The target is a DRTGG domain-containing protein from Rhodococcus, and the sequence used here may be just one domain of it.

Target sequence: MTISAEVNCVETASRTRRVLFVGRPGAGTELTRWVALRQWASDRGIESITECEGDVVCAIATEDVLDGLCSPSDAMAMQLARARGVPCVGVRDAHVLQDAI

The binder is a 113-residue nanobody, numbered sequentially along its chain rather than by an antibody scheme.

Starting design: EVQLVESGGGVVQPGGSLRLSCVASRIIIGLLRMAWYRQTPGNQRDWLATIRSDGSIRYADSVKGRFTVSRDNAKNTVYLQMNSLRPEDTALYYCRDTIYGYWGQGTLVTVSS

Structure prediction before any mutation:
Amino acid sequence: MTISAEVNCVETASRTRRVLFVGRPGAGTELTRWVALRQWASDRGIESITECEGDVVCAIATEDVLDGLCSPSDAMAMQLARARGVPCVGVRDAHVLQDAI
Amino acid sequence: EVQLVESGGGVVQPGGSLRLSCVASRIIIGLLRMAWYRQTPGNQRDWLATIRSDGSIRYADSVKGRFTVSRDNAKNTVYLQMNSLRPEDTALYYCRDTIYGYWGQGTLVTVSS
Repeated sequence: MTISAEVNCVETASRTRRVLFVGRPGAGTELTRWVALRQWASDRGIESITECEGDVVCAIATEDVLDGLCSPSDAMAMQLARARGVPCVGVRDAHVLQDAI
Repeated sequence: EVQLVESGGGVVQPGGSLRLSCVASRIIIGLLRMAWYRQTPGNQRDWLATIRSDGSIRYADSVKGRFTVSRDNAKNTVYLQMNSLRPEDTALYYCRDTIYGYWGQGTLVTVSS
């Protein structure tokens, strides 16, 4: 049934998972983890975004963002994500998401 | 609905002290990160300090050593103790829940002779 295969491809593509990355990582370990998380997402076909749009499965925020030391646009992205019920974690704790996604 | 209510602002002379309070309702501040900000007319709000759920505190360099944040979980209240006040500390002071993003209405601090 060729129609079924084509429909599955479209449905799979339309449900591309997205991860919201919020903030600017500090130097050192946070930056290293941040880069690794973005690469990990790319390797799995997960789209990395900066505005909370579409099918967002989680938000990953820097420590500055979690402390409230961030730009107005970063604050708005976090507020929108939380209003939509999107799980939000820090860069340090994001490794647990790699096992669940 | 969640409310954050600041109080304790007022007029004080340079070198003086004030203690601000932020009373929260319908959220448990001990489970959150709570922050203090201030704003002067025509400027963005400046971050001052954050107290985290584990009790650790981070301060902006501009207020470190003069301002102290504390928390009383039983009263669901965060405090900002401001010492050695200067005219440049004159501002509207806000508390905020940085996790869910709720803001208080602000309390005015004026430092002048």

The site on the target combines a largely acidic helical stretch (Glu63, Asp64, Leu66, Asp67), the loop after it, a helix bearing Arg82, and a strand (Cys88 to Gly90) leading to a loop with Arg92 and Asp93. Every structure and binding effect described here is computed, and none is measured. The starting design is the first running best, and each variant is built on and compared with the running best of the moment.

Were the binder to take on Thr98Lys, the predicted result would be a large loss of binding. In CDR3, Thr98 hydrogen-bonds to the backbone of the target's Leu66 and rests against Asp67 and Gly68. The variant has no reliable placement. Lysine might seem suited to an acidic patch, but this spot may not accommodate its length.

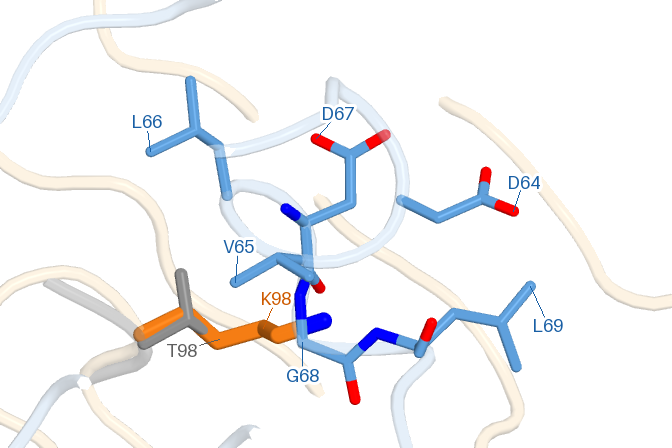
Thr98Lys overlaid on the earlier pose near target Leu66, Asp67 and Gly68, with the old side chain gray, the new one orange and target residues blue. Only one of the repeated predictions is pictured each time, with dashes for its possible hydrogen bonds; the text counts only contacts that most of the models share.

Looking at Ile28Pro with Arg52Gly, the predicted verdict is favorable. Position 28, in CDR1, makes no lasting contact before or after, while CDR2's Arg52 gives up a salt bridge to the target's Asp67. The binder shifts: Tyr37 moves its hydrogen bond from the backbone of target Gly68 to that of Asp67, Thr50 switches from Asp67's backbone to its side chain, and Trp47 trades a hydrogen bond for packing on Asp67. This new fit may explain the gain, though neither mutation can be credited alone. Both enter the running best.

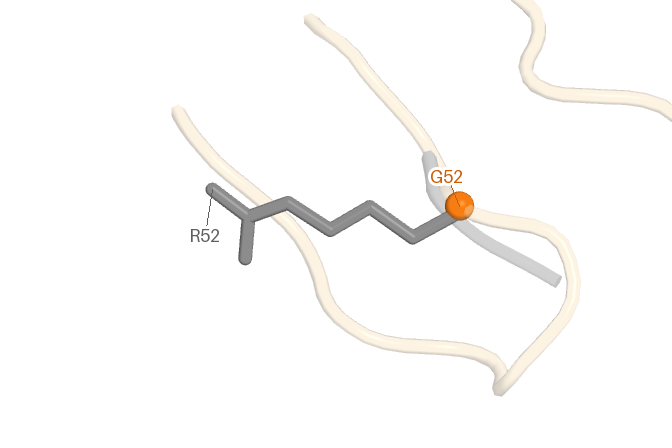
Arg52Gly, with the old binder overlaid on the new pose and no target residue near enough to draw.

Bearing Ile99Pro, the binder is expected to bind much less strongly. Ile99, in CDR3, lies against the target's Pro87 and Val89 and shares a backbone-to-backbone hydrogen bond with Cys88. Proline has no amide hydrogen and restricts the backbone, which could explain why no credible pose remains.

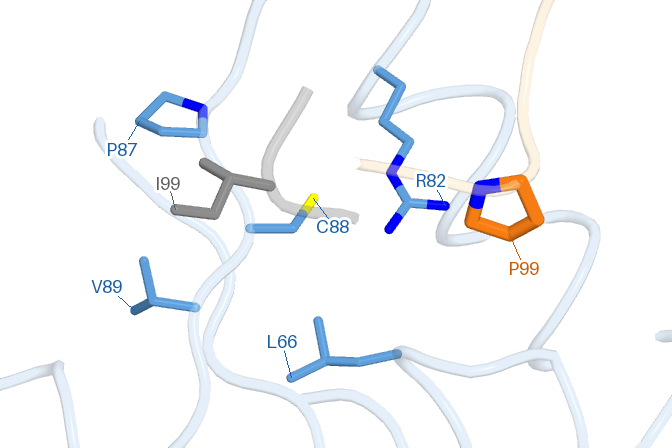
Ile99Pro overlaid on the earlier pose near target Pro87, Cys88 and Val89.

The prediction says Arg96Phe with Tyr100Leu greatly weakens the interface. In CDR3, Arg96 sits near the target's like-charged Arg82, and Tyr100 leans on Pro87. Removing a possible repulsion sounds helpful, yet the binder's placement becomes uncertain, and the two mutations cannot be separated.

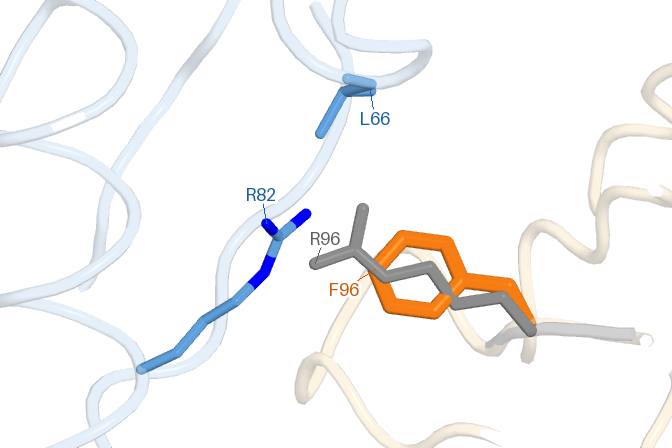
Arg96Phe beside target Leu66 and Arg82.

Next come Arg33His and Thr98Val, and computed binding worsens sharply. CDR1's Arg33 forms salt bridges with the target's Glu63 and Asp67, hydrogen-bonds to the Glu63 backbone and packs against Leu66. Thr98 now makes a backbone hydrogen bond to target Arg82. Histidine is shorter than arginine and mostly neutral, and valine lacks threonine's hydroxyl, so either could account for the absence of a dependable pose.

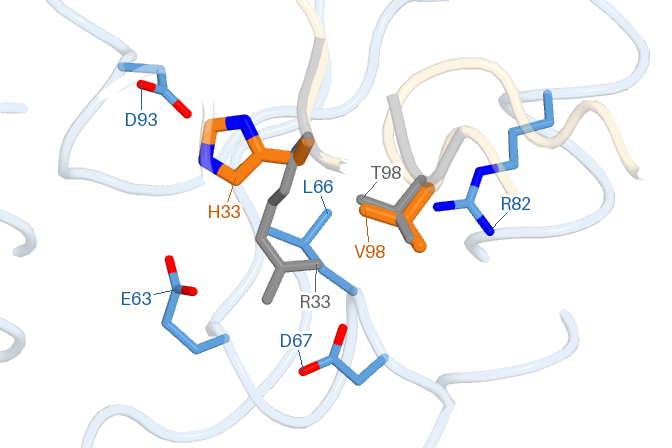
Arg33His and Thr98Val overlaid on the earlier pose near target Glu63, Asp67 and Arg82.

Should Arg33Gly be adopted, the target is predicted to be held far more weakly. Glycine offers nothing to replace the salt bridges or the packing on target Leu66, and no convincing complex forms. This single mutation shows that the modelled interface depends on Arg33, probably through both its charge and its reach.

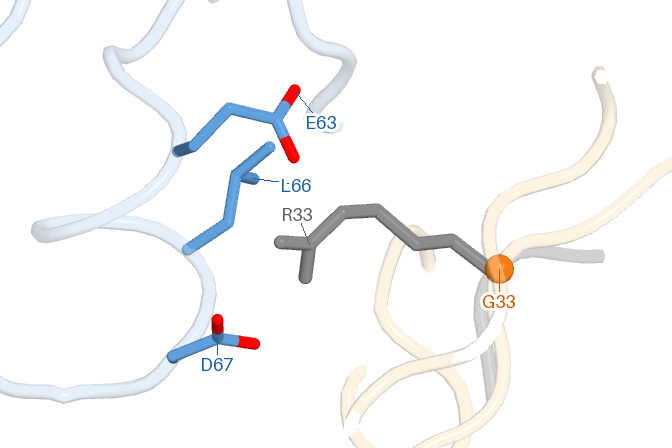
Arg33Gly overlaid on the earlier pose near target Glu63, Leu66 and Asp67.

With Arg58Phe, the expected result is a steep loss of binding. CDR2's Arg58 forms salt bridges with the target's Asp64 and Asp67, lies along Glu63 and hydrogen-bonds to its backbone. An aromatic ring keeps the bulk but supplies neither charge nor hydrogen-bond donors, a likely reason the variant finds no secure position.

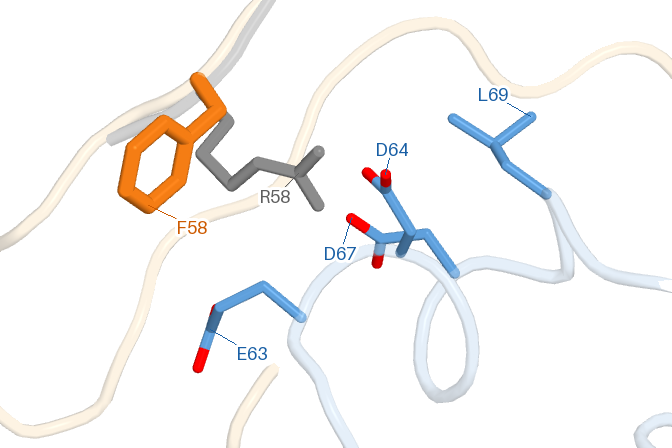
Arg58Phe overlaid on the earlier pose near target Glu63, Asp64 and Asp67.

For Arg33Tyr with Ser53Trp, the computed verdict is strongly unfavorable. Tyrosine cannot make Arg33's salt bridges, and tryptophan replaces a small CDR2 serine that hydrogen-bonds to the target's Asp93. No trustworthy pose emerges. Losing Arg33 could be enough, so this says little about position 53.

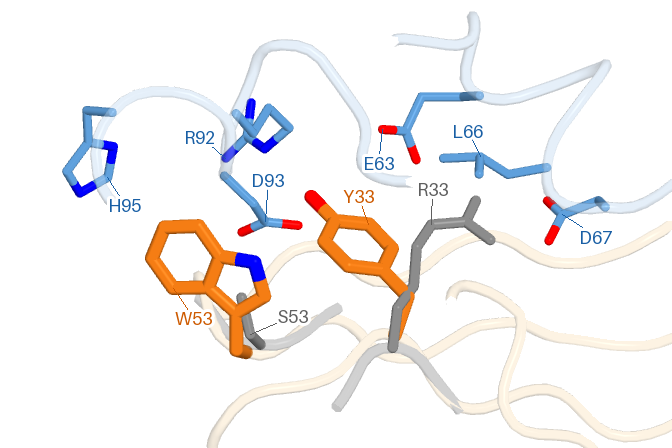
Arg33Tyr and Ser53Trp overlaid on the earlier pose near target Glu63, Asp67 and Asp93.

Carrying Ser53Leu and Tyr100Ser, the binder is predicted to bind more strongly. Leu53 packs against the target's Asp93 where serine made a hydrogen bond, and Ser100 only grazes Arg82 where tyrosine lay on Pro87. The rest of CDR3 adjusts: Ile99 lets go of target Pro87 and Cys88, Thr98 and Ile99 settle against Leu66, and Arg96 hydrogen-bonds to the Leu66 backbone. Better coverage of that hydrophobic residue may be the benefit, though the mutations' shares are unknown. Both join the running best.

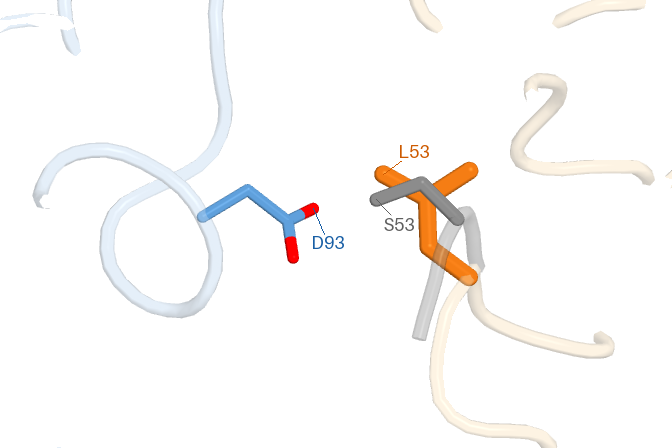
Ser53Leu beside target Asp93.

The modelling says Ala35Arg with Ser56Tyr severely weakens the interface. Ala35 in CDR1 just brushes the target's Asp67, and Ser56 in CDR2 just brushes Arg92. Both replacements are much larger, so crowding at either could be why the variant cannot be placed reliably.

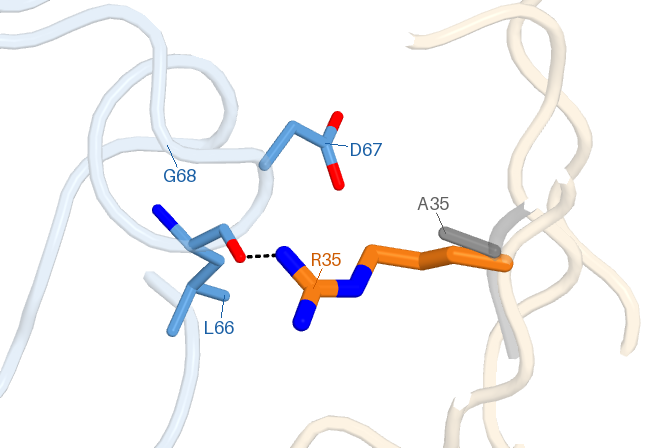
Ala35Arg beside target Leu66, Asp67 and Gly68.

When Ala35Ser and Thr98Asn are combined, predicted binding worsens greatly, and the pose is again uncertain. Serine adds a hydroxyl near the target's Asp67, while asparagine replaces a branched side chain that packs on Leu66. Position 98 may need threonine's particular shape and chemistry, but this pair does not isolate it.

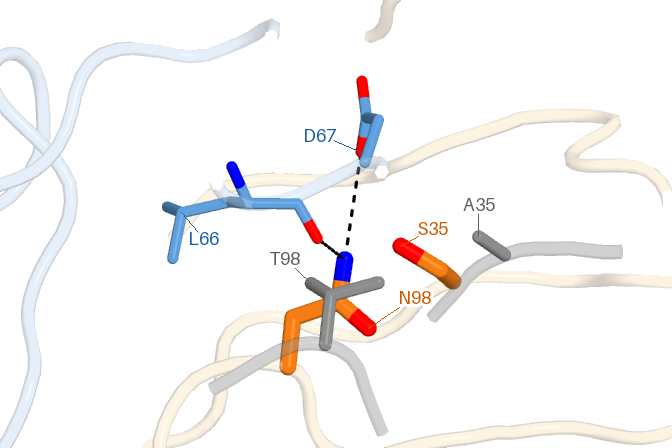
Thr98Asn and Ala35Ser beside target Leu66 and Asp67.

If Arg96His is adopted, the target is expected to be held much more weakly. Arg96 hydrogen-bonds to the backbone of the target's Leu66, whereas histidine makes no persistent contact. Arginine's reach, or some support it gives CDR3, seems to outweigh any repulsion from target Arg82.

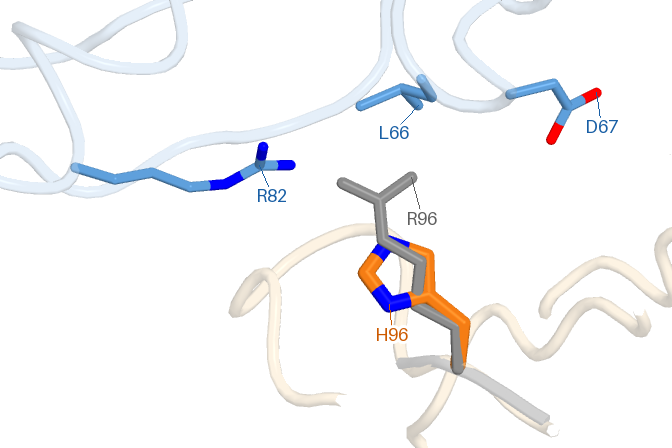
Arg96His beside target Leu66, Asp67 and Arg82.

Were the binder to take on Leu53Trp and Arg96Tyr, the modelled result would be a large loss of binding. Trp53 hydrogen-bonds to the target's Asp93 and packs on it and His95, and Tyr96 hydrogen-bonds to Arg82. Meanwhile, the bonds from position 96 to the backbone of target Leu66 and from Arg33 to that of Glu63 disappear. These exchanges do not readily explain so large a drop, though it fits the other replacements of Arg96.

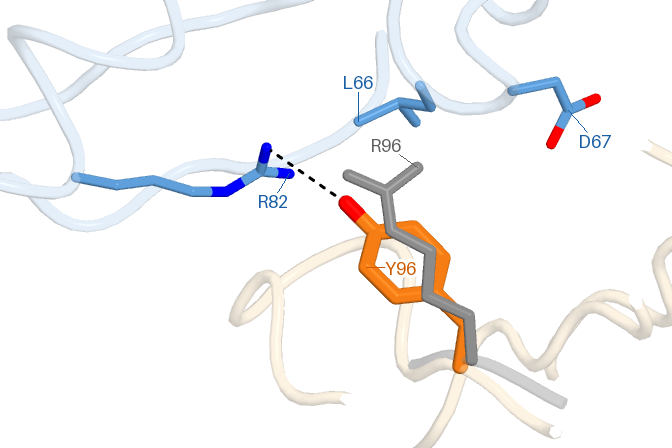
Arg96Tyr beside target Leu66, Asp67 and Arg82.

Looking at Arg58Asp, the predicted verdict is heavily unfavorable. A short, negative side chain replaces the salt-bridge partner of the target's Asp64 and Asp67, and no credible pose results. Repulsion may contribute, but the phenylalanine variant suggests that losing arginine is enough.

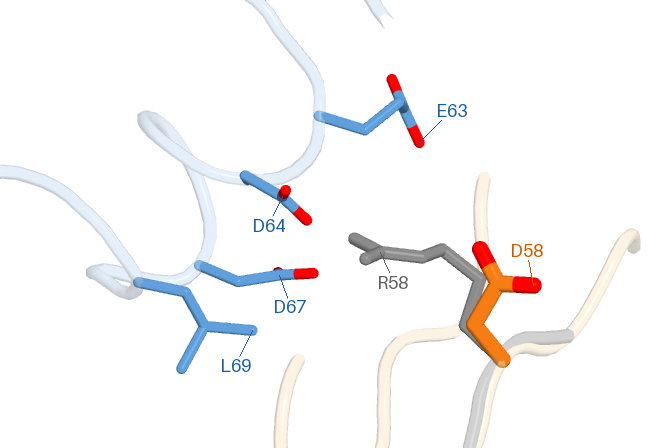
Arg58Asp overlaid on the earlier pose near target Glu63, Asp64 and Asp67.

Bearing Arg58Leu and Gly101Asn, the binder is computed to bind far less strongly, with no dependable placement. Leucine cannot pair with the target's aspartates, and asparagine adds a side chain where CDR3's Gly101 skims target Arg82. The lost arginine is the likelier cause.

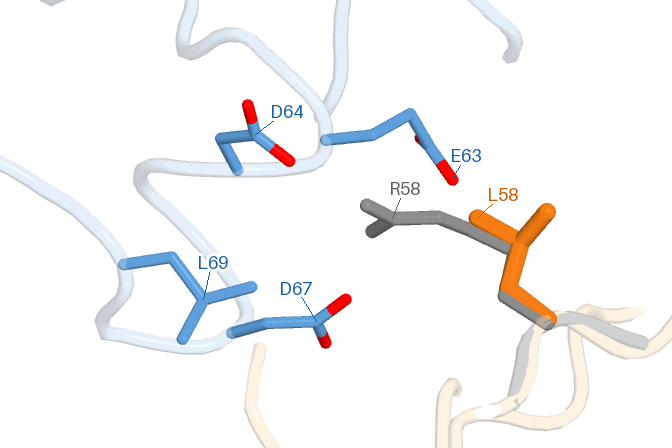
Arg58Leu overlaid on the earlier pose near target Glu63, Asp64 and Asp67.

The prediction says Gly101Trp weakens the interface greatly. Despite its size, tryptophan only grazes the target's Arg82, as glycine did, while the binder's Ile99 loses its packing on Leu66 and Val89. Glycine's smallness or flexibility may be what lets CDR3 seat itself.

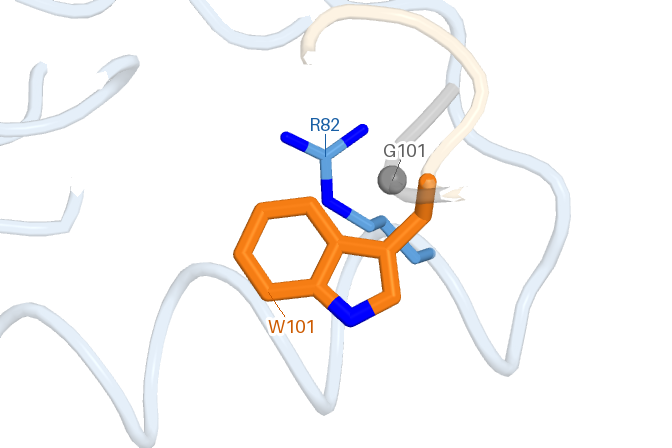
Gly101Trp beside target Arg82.

With Ile99Phe, predicted binding improves. Phenylalanine keeps isoleucine's packing on the target's Leu66 and Val89 and its backbone hydrogen bond to Arg82, and it also reaches Cys88 and Asp93. The broad ring appears to fill this largely hydrophobic spot better. Arg96 loses its hydrogen bond to the target's Leu66 backbone, so that bond alone is unlikely to explain the arginine's value. Ile99Phe joins the running best.

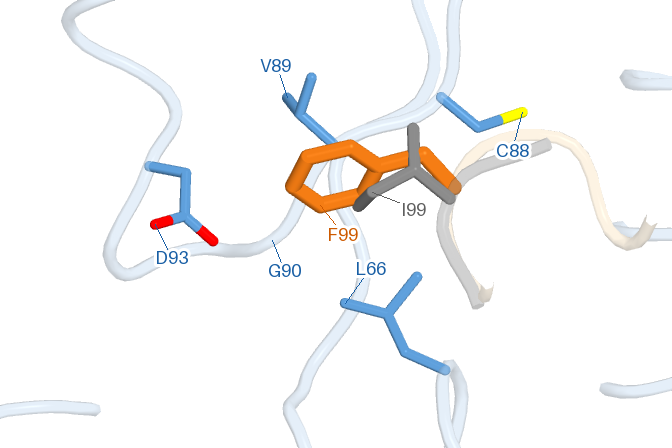
Ile99Phe beside target Leu66, Cys88, Val89 and Asp93.

Should Arg58Leu be adopted alone, the target is predicted to be held far more weakly. Without the salt bridges to target Asp64 and Asp67, no reliable pose forms, even with Phe99 present. Aromatic, acidic and aliphatic replacements all point to a need for arginine's charge and reach.

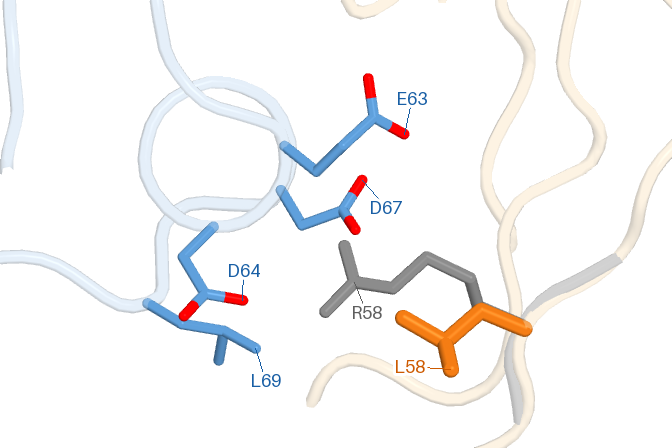
Arg58Leu overlaid on the earlier pose near target Glu63, Asp64, Asp67 and Leu69.

The best design overall carries Ile28Pro, Arg52Gly, Ser53Leu, Ile99Phe and Tyr100Ser. It is predicted to bind far better than the start, with a confidently modelled interface.

Final design: EVQLVESGGGVVQPGGSLRLSCVASRIPIGLLRMAWYRQTPGNQRDWLATIGLDGSIRYADSVKGRFTVSRDNAKNTVYLQMNSLRPEDTALYYCRDTFSGYWGQGTLVTVSS

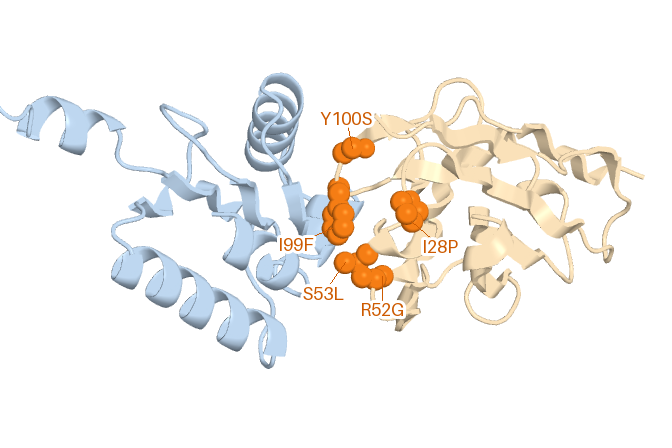
The whole final complex, with the target pale blue, the binder pale orange and side chains that differ from the start as orange spheres.

The predictions favor a binder that meets the target's Glu63, Asp64 and Asp67 with arginines at 33 and 58, supported by Tyr37, Trp47 and Thr50 around Asp67. An arginine at 52 is dispensable. In CDR3, they favor threonine at 98 and a broad hydrophobic ring at 99 against target Leu66 and the Cys88–Val89 strand, with the backbone of binder residues 98 to 100 hydrogen-bonding to Arg82. At the edge, the binder's Leu53 rests on Asp93 while Asp54 and Ser56 engage Arg92, although none of these is tested alone. The predictions argue against replacing Arg33, Arg58 or Arg96, even though Arg96 lies near a like charge, and against lysine at 98, proline at 99 or a bulky side chain in place of Gly101.